YajD is a putative HNH nuclease, and the target sequence, which may represent a single domain of it, was: MSAQWHGWYSLPVWTGDLRPNQLMREPWCRECARRGIRTRATVVDHIQPHRGNWARFIDRDNLQSLCKSCHDRKTALEMAAEKRQNRGHF

The site considered here combined helices rich in charged residues with neighbouring strand and loop segments. The binder was a nanobody that met this surface through its CDR2 and CDR3 loops and part of its framework. Its starting sequence was: QVQLQESGGGLVQAGGSLRLSCTVSGRALSTGAMGWFRQAAGKGREFVAAMDLNIDATYHTDSVKGRFTISKDSAKNTMYLQMNSLKPEDTAVYYCAHASLILAPYLPSLYDNWGQGTQVTVSS

Predicted structure:
């Protein structure tokens, strides 16, 4: 992880605005809710990874509320997709 | 089982507009995700836009944000991609796709069903 944007999650824009407002707007895990299951969200996730892009980091439309389990599942899907590309598959 | 059919592709001059359609059969456009992806010659498949069908949330890749708009017409079971201010770099085969899971809608590997593709060519 790049050191440049690692500290962004400690900034007041995140801790005092983006994260708490997203959890207020969407308090339940979006993925569980799609399945009719009500699970409290504990993670505010960037739908598309921002990879150091500030505009994408602060984009409220690029945020979703997830429980830890669904967030871990998303991470696993992203890692699996990266492995496929590394094998040179079309 | 879901079947997808794209239409609306063609040749257009830079700065022009096109509207792509994706007609869905075998499933109502009410759950999961619908996405648009594109593949330029010699390149991998690139995310363009997606819609969470449950909450109507939309997502766009950075290079098309503000120019492309994804929408749906549930009565016609059709998803659209309105493409404005087209550039030569938008030239590609455009695919629509459906996924039951929308945790990472930008990843093509999440999508279970794909259309055949429609060619969009933007000339300078």
């Amino acid at each position: 992880m790049s050191a440049q944007w690692h500290g962004w999650y400690s900034l007041p824009v995140w801790t005092g605005d983006l994260r708490p407002n997203q959890l207020m707007r969407e308090p339940w895990c979006r993925e569980c809710a799609r399945r009719g299951i009500r699970t409290r969200a504990t993670v505010v996730d960037h739908i598309q990874p921002h990879r150091g892009n500030w505009a994408r980091f602060i984009d409220r439309d690029n945020l979703q509320s997830l429980c830890k389990s669904c967030h871990d599942r998303k991470t696993a899907l992203e890692m699996a997709a990266e492995k496929r590309q590394n094998r040179g598959h079309f | 089982q879901v079947q997808l059919q794209e239409s609306g592709g063609g040749l257009v001059q830079a700065g022009g507009s096109l509207r792509l359609s994706c007609t869905v059969s075998g499933r109502a456009l009410s759950t999961g995700a619908m996405g648009w992806f594109r593949q330029a010659a010699g390149k991998g498949r690139e995310f363009v836009a997606a819609m969470d069908l449950n909450i109507d949330a939309t997502y766009h890749t950075d290079s098309v944000k503000g120019r492309f708009t994804i929408s749906k017409d549930s009565a016609k079971n059709t998803m659209y991609l309105q493409m404005n201010s087209l550039k030569p770099e938008d030239t590609a085969v455009y695919y629509c796709a459906h996924a039951s899971l929308i945790l990472a809608p930008y990843l093509p590997s999440l999508y279970d069903n794909w259309g055949q593709g429609t060619q969009v060519t933007v000339s300078s």

All structures and binding effects described here came from computation rather than measurement. Residues were numbered sequentially along each chain, not by an antibody scheme. A script chose the mutations, and each variant was compared with its parent, the best design up to that point.

## Variant 1: Asn54Asp and Leu103Thr

The binder's Asn54, in CDR2, only grazed target Arg34, whereas Leu103, in CDR3, lay against target Glu31, Leu66, Arg73 and Lys74 and made a backbone hydrogen bond to Gln64. According to the model, the two mutations likely diminished binding. Asp54 formed a salt bridge with Arg34, but Thr103 retained only Lys74. The lost packing probably outweighed the new charge pair, although the effects were not separated.

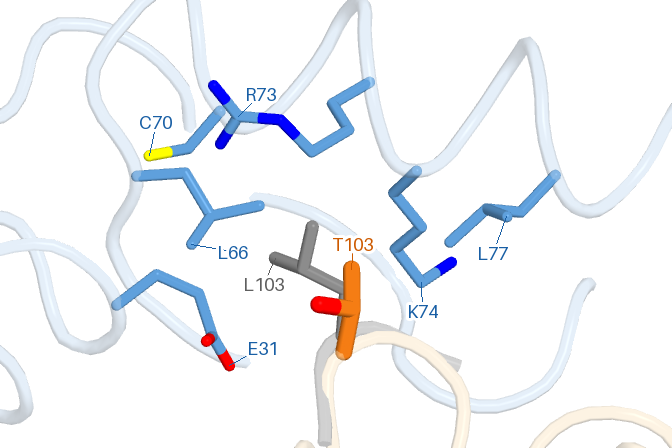
Leu103Thr, with the old side chain in gray, the new in orange and target residues, including Glu31, Leu66, Arg73 and Lys74, in blue. Throughout, dashed lines are the polar contacts of just the one model drawn; some don't hold up in repeat predictions, and the text doesn't count them.

## Variant 2: Tyr106Trp

Tyr106 of CDR3 rested against target Ile47, Gln48, Pro49 and Glu78, hydrogen bonding to the last. Relative to the parent, predicted binding deteriorated sharply with Tyr106Trp. The binder could no longer be placed reliably. The larger indole may have fitted poorly, and it lacked tyrosine's hydroxyl.

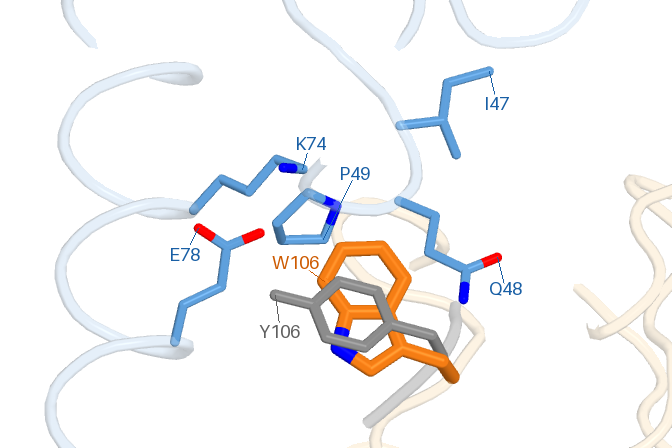
Tyr106Trp beside target Ile47, Gln48, Pro49, Lys74 and Glu78.

## Variant 3: Tyr106Leu

Leucine replaced the same tyrosine, which bridged the target's Ile47 loop and helical Glu78. In the model, this appeared to leave the binder far worse at binding, again without a dependable pose. Both substitutions together suggested that hydrophobicity was insufficient here, and that tyrosine's shape, its hydroxyl or both mattered.

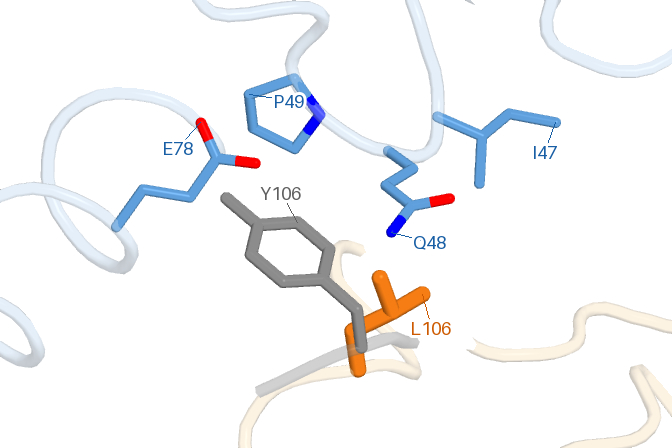
Tyr106Leu beside target Ile47, Gln48, Pro49 and Glu78.

## Variant 4: Ser109Asp

Ser109 of CDR3 hydrogen bonded to target Arg84. The model indicated that Ser109Asp likely had no appreciable effect on binding, and the parent was kept. Aspartate lay against Arg84 and formed a salt bridge, whose benefit may have been offset by the cost of desolvating the charges.

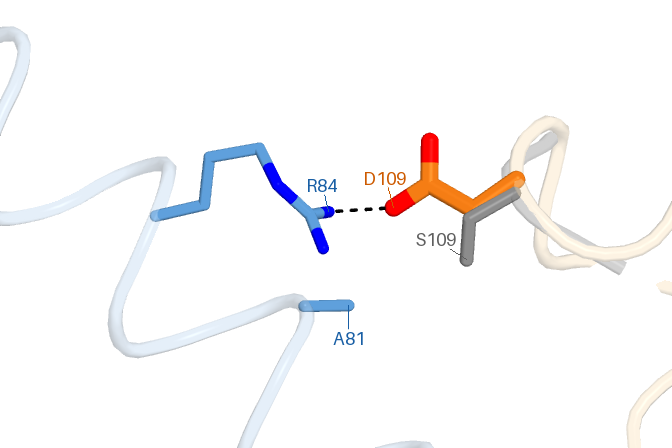
Ser109Asp near target Ala81 and Arg84.

## Variant 5: Tyr59Ile and Ala104Lys

Tyr59 of CDR2 touched target Ile47 and hydrogen bonded to Arg30, while Ala104 of CDR3 sat against target Lys74. Compared with the parent, computed binding fell steeply with the pair. No reliable arrangement of the complex emerged. Losing the aromatic ring, placing a long positive side chain beside Lys74, or both could have been responsible.

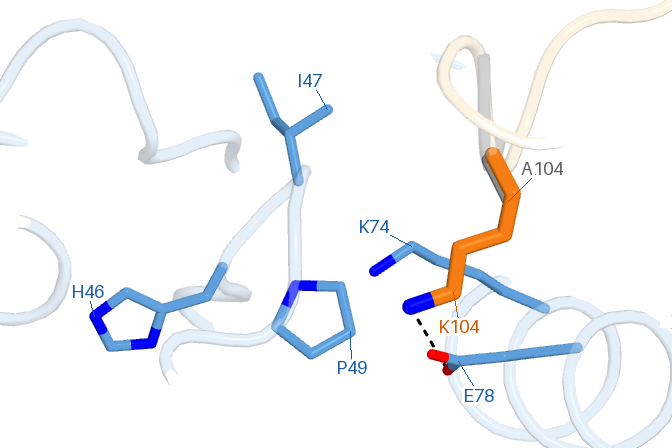
Ala104Lys among target His46, Ile47, Pro49, Lys74 and Glu78.

## Variant 6: Ser100Pro

Ser100 of CDR3 made no persistent contact with the target. As modelled, Ser100Pro left the binder neither better nor worse, and it was not retained. Proline also made no lasting contact, and the loop apparently tolerated its restricted backbone.

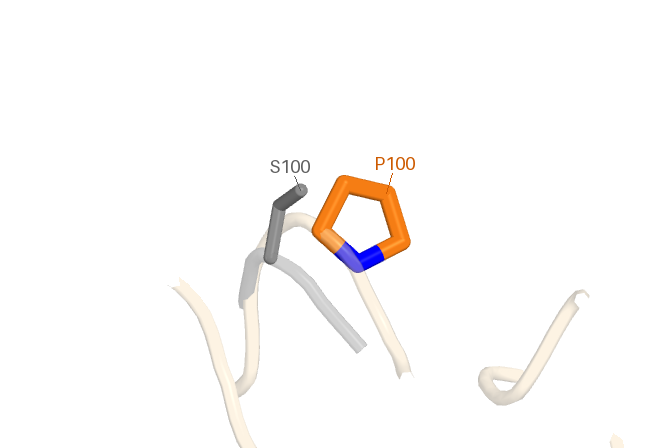
Ser100Pro, with no target residue near enough to be drawn.

## Variant 7: Ala57Gly and Leu103Asn

Ala57 of CDR2 brushed target Arg30, and Leu103 occupied the target patch around Leu66. By the model's account, these mutations likely weakened binding. Gly57 had no stable contact, and Asn103 kept only Glu31 and Lys74. As with threonine, a polar residue seemed a poor substitute for leucine, although the glycine may have contributed.

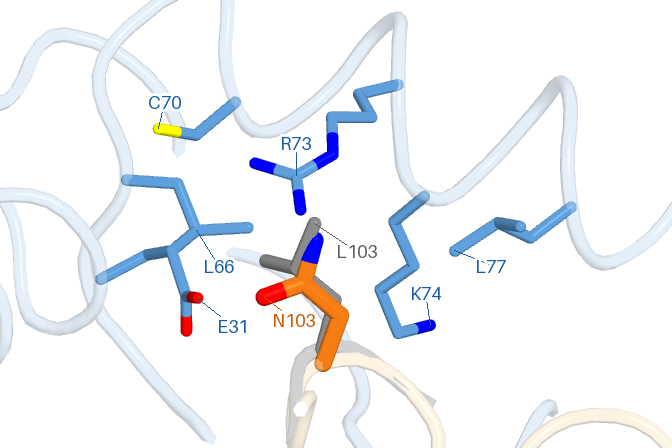
Leu103Asn among target Glu31, Leu66, Arg73 and Lys74.

## Variant 8: Asn54Gly

This mutation removed the CDR2 side chain that grazed target Arg34. Predicted binding remained essentially that of the parent, which was kept. Gly54 made no sustained contact, suggesting that the asparagine had contributed little.

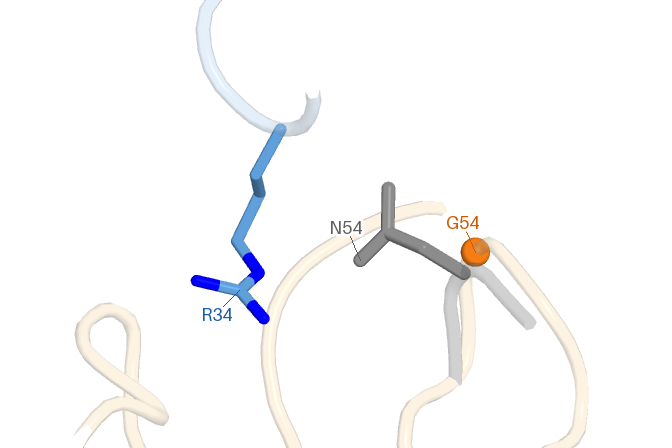
Asn54Gly near target Arg34.

## Variant 9: Leu107Val

Leu107 of CDR3 leaned on target Glu78 and Ala81. In the model, Leu107Val appeared to make the nanobody a poorer binder. Valine reached only Ala81, and the backbone hydrogen bond between binder Leu103 and target Gln64 disappeared. The shorter, β-branched side chain may have unsettled the loop against the helix.

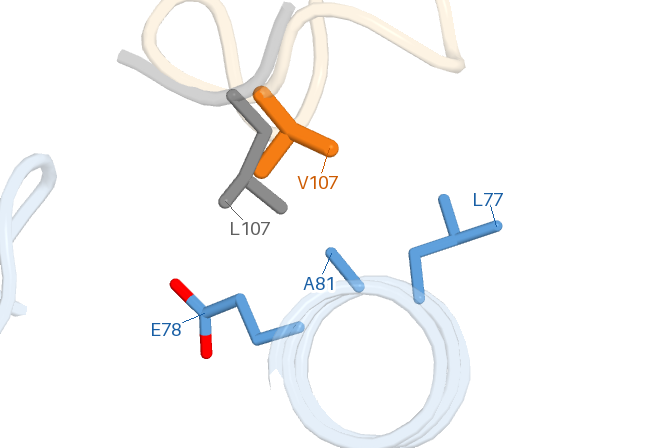
Leu107Val beside target Leu77, Glu78 and Ala81.

## Variant 10: Ala57Trp

Tryptophan replaced the CDR2 alanine that scarcely reached target Arg30. According to the model, Ala57Trp likely enhanced binding, and this variant became the parent. Trp57 lay against Arg30, plausibly because a broad indole suited arginine's long chain and flat, positive tip. The binder's hydrogen bonds also shifted: Thr61 gained one to target Gln48, the His60 backbone lost its own to Gln48, and Tyr59 lost that to Arg30.

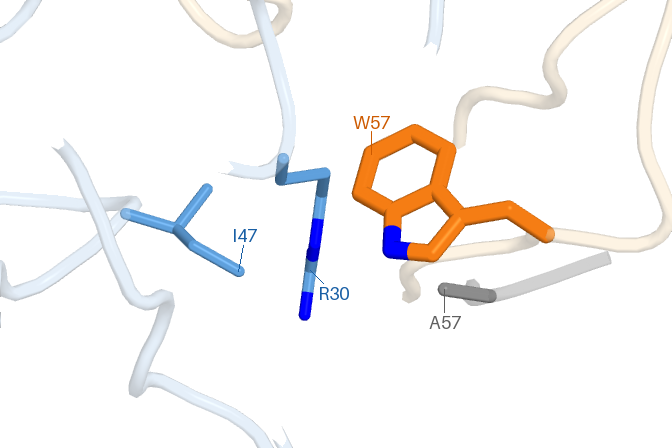
Ala57Trp beside target Arg30 and Ile47.

## Variant 11: Ala104Gln and Pro105Lys

Ala104 and Pro105 of CDR3 touched target Lys74 and Ile47, respectively. Relative to the new parent, predicted binding deteriorated greatly when both were mutated. The complex could not be modelled with confidence. Longer polar side chains may have crowded the interface, or the loop may have needed proline's rigidity.

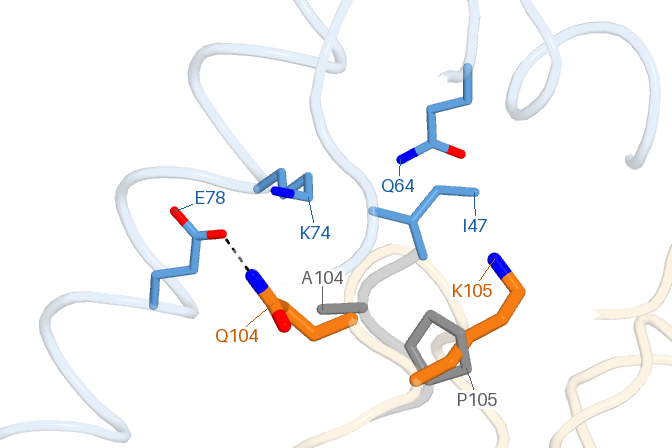
Ala104Gln and Pro105Lys near target Ile47, Gln64, Lys74 and Glu78.

## Variant 12: Tyr59Phe and Ile102Val

Binder Tyr59 now contacted target Ile47, Gln48 and Asn62, hydrogen bonding to the latter two, while Ile102 of CDR3 touched target Arg34. In the model, the pair appeared to leave the binder better at binding, and both mutations were carried forward. Phe59 gave up the hydrogen bonds but kept those neighbours and added target Asp61. Val102 still touched Arg34, while framework Phe47 lost contact with Gln48. The ring therefore seemed more important than its hydroxyl, although neither mutation could be credited alone.

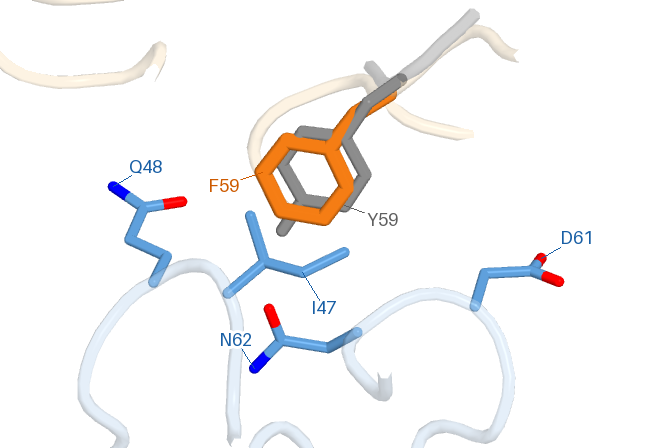
Tyr59Phe among target Ile47, Gln48, Asp61 and Asn62.

## Variant 13: Phe59Met and Leu103Tyr

Binder Phe59 covered target Ile47, Gln48, Asp61 and Asn62, while Leu103 reached target Leu77 as well as its usual patch. The model indicated that these mutations likely diminished binding severely. Met59 kept only Ile47 and Asn62, and Tyr103 lost Leu66 and Leu77 despite making a backbone hydrogen bond to Gln64. Framework contacts with target Gln48 and Asp61 were also lost. Shape, beyond hydrophobicity alone, probably mattered at one or both positions.

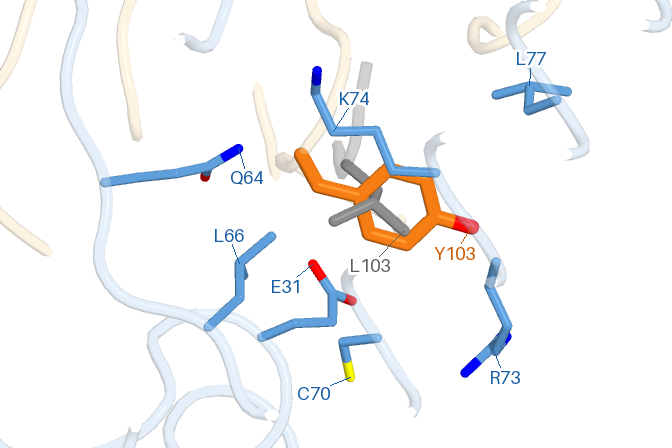
Leu103Tyr among target Glu31, Gln64, Leu66, Arg73, Lys74 and Leu77.

## Variant 14: Asn54Gly and Ile55Thr

In CDR2, Asn54 still grazed target Arg34, while Ile55 no longer held its original contact with target Arg30. Compared with the parent, computed binding improved, and both mutations were retained. Neither new residue engaged the target consistently, so the contacts did not explain the gain. Asn54Gly alone had been neutral, hinting at a role for Thr55 or the combination, but that test used a different parent.

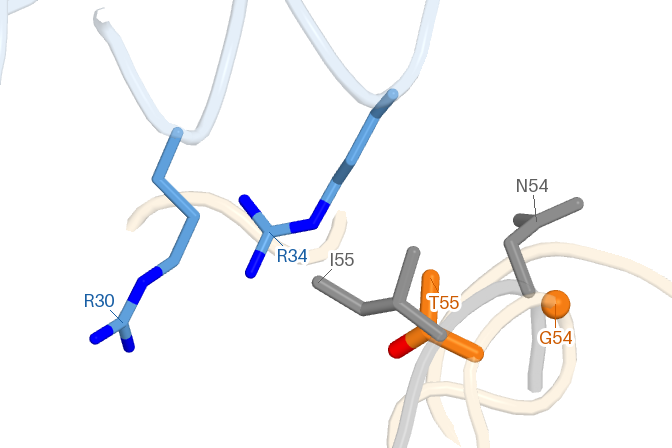
Asn54Gly and Ile55Thr near target Arg30 and Arg34.

## Variant 15: Phe59Gln and Tyr106Ser

Binder Phe59 and Tyr106 both lay against target Ile47 and Gln48, with the tyrosine also bonded to Glu78. As modelled, replacing both left a far poorer binder, with no trustworthy pose. Smaller polar residues presumably could not reproduce the aromatic packing, in keeping with the earlier sensitivity of position 106.

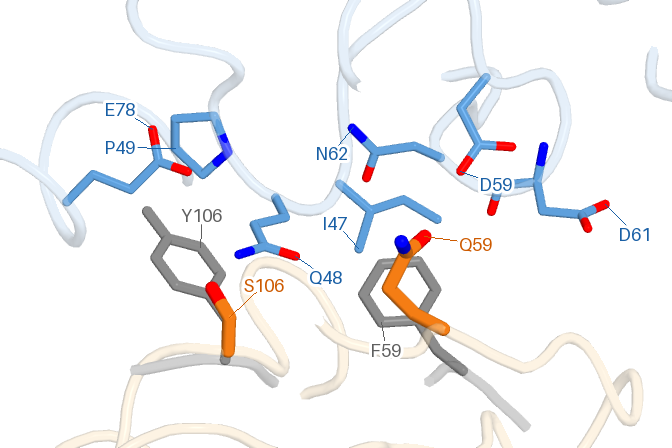
Tyr106Ser and Phe59Gln near target Ile47, Gln48, Pro49, Asn62 and Glu78.

## Variant 16: Phe59Val and Leu107Phe

Binder Phe59 touched target Ile47, Gln48 and Asn62, and Leu107 lay along target Leu77, Glu78 and Ala81. By the model's account, the pair likely weakened binding greatly. Val59 retained only Ile47, while Phe107 gained Glu82 and Gln85 but lost Leu77. Binder Leu103 shifted from target Leu66 to Leu77, and framework contacts with Gln48 and Asp61 disappeared. Either mutation may have disturbed the seating of the binder.

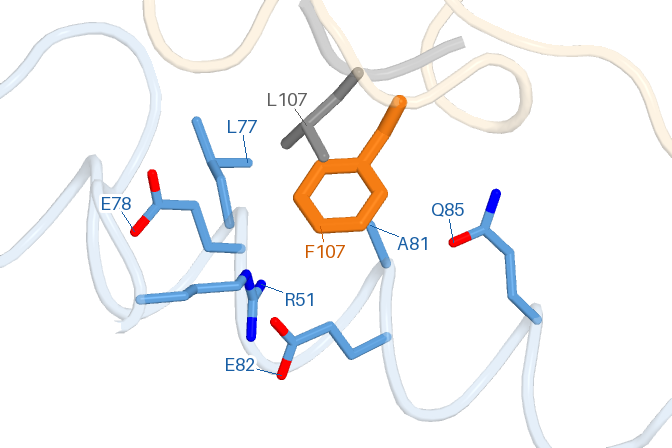
Leu107Phe near target Leu77, Glu78, Ala81, Glu82 and Gln85.

## Variant 17: Ala28Thr and Ala99Ser

Neither Ala28 of CDR1 nor Ala99 of CDR3 contacted the target persistently. Predicted binding was essentially unchanged by the pair, and the parent was kept. The new residues likewise stayed off the interface, which probably explained their neutrality.

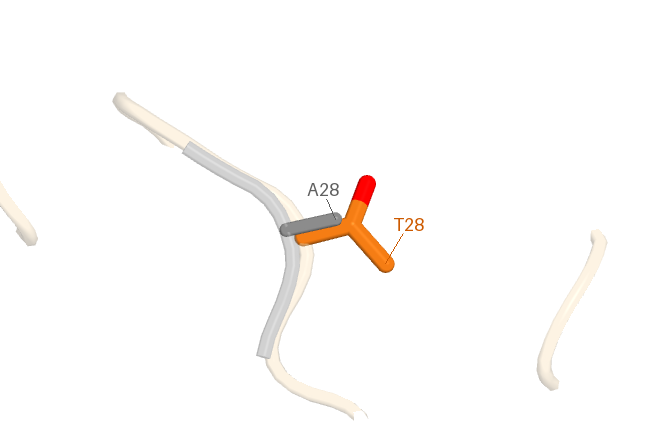
Ala28Thr, with no target residue close enough to be shown.

## The final design

The best design was variant 14, which carried Asn54Gly, Ile55Thr, Ala57Trp, Tyr59Phe and Ile102Val. It was predicted to bind far better than the starting nanobody, through a confidently modelled interface. Its sequence was: QVQLQESGGGLVQAGGSLRLSCTVSGRALSTGAMGWFRQAAGKGREFVAAMDLGTDWTFHTDSVKGRFTISKDSAKNTMYLQMNSLKPEDTAVYYCAHASLVLAPYLPSLYDNWGQGTQVTVSS

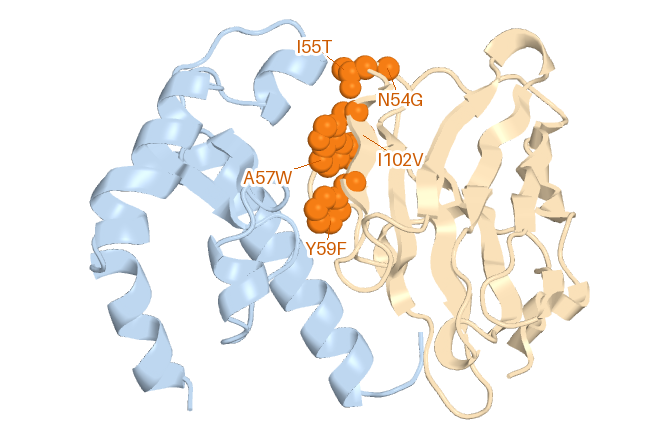
The final complex, with the target in pale blue, the binder in pale orange and the mutated side chains as orange spheres.

## What the predictions favoured

The predictions favoured an intact CDR3 segment from Leu103 to Leu107. The clearest preferences were for tyrosine at 106, spanning the target's Ile47 loop and Glu78, and for leucine over valine at 107. Paired mutations also supported leucine at 103, against target Leu66 and its charged neighbours, and the compact Ala104 and Pro105.

In CDR2, the favoured residues were aromatic: tryptophan at 57 against target Arg30, and phenylalanine at 59 against target Ile47, Gln48 and Asn62. Around this packing, binder Asp52 formed a salt bridge with target Arg34, Asp62 with target Arg56, and Lys65 with target Asp59 and Asp61, although none was tested by mutation.

Adding a salt bridge brought no evident predicted gain. The changes to avoid were replacing Tyr106, shortening Leu107 and, on the less direct evidence of paired mutations, removing the ring at 59 or placing polar or bulky residues at 103 to 105.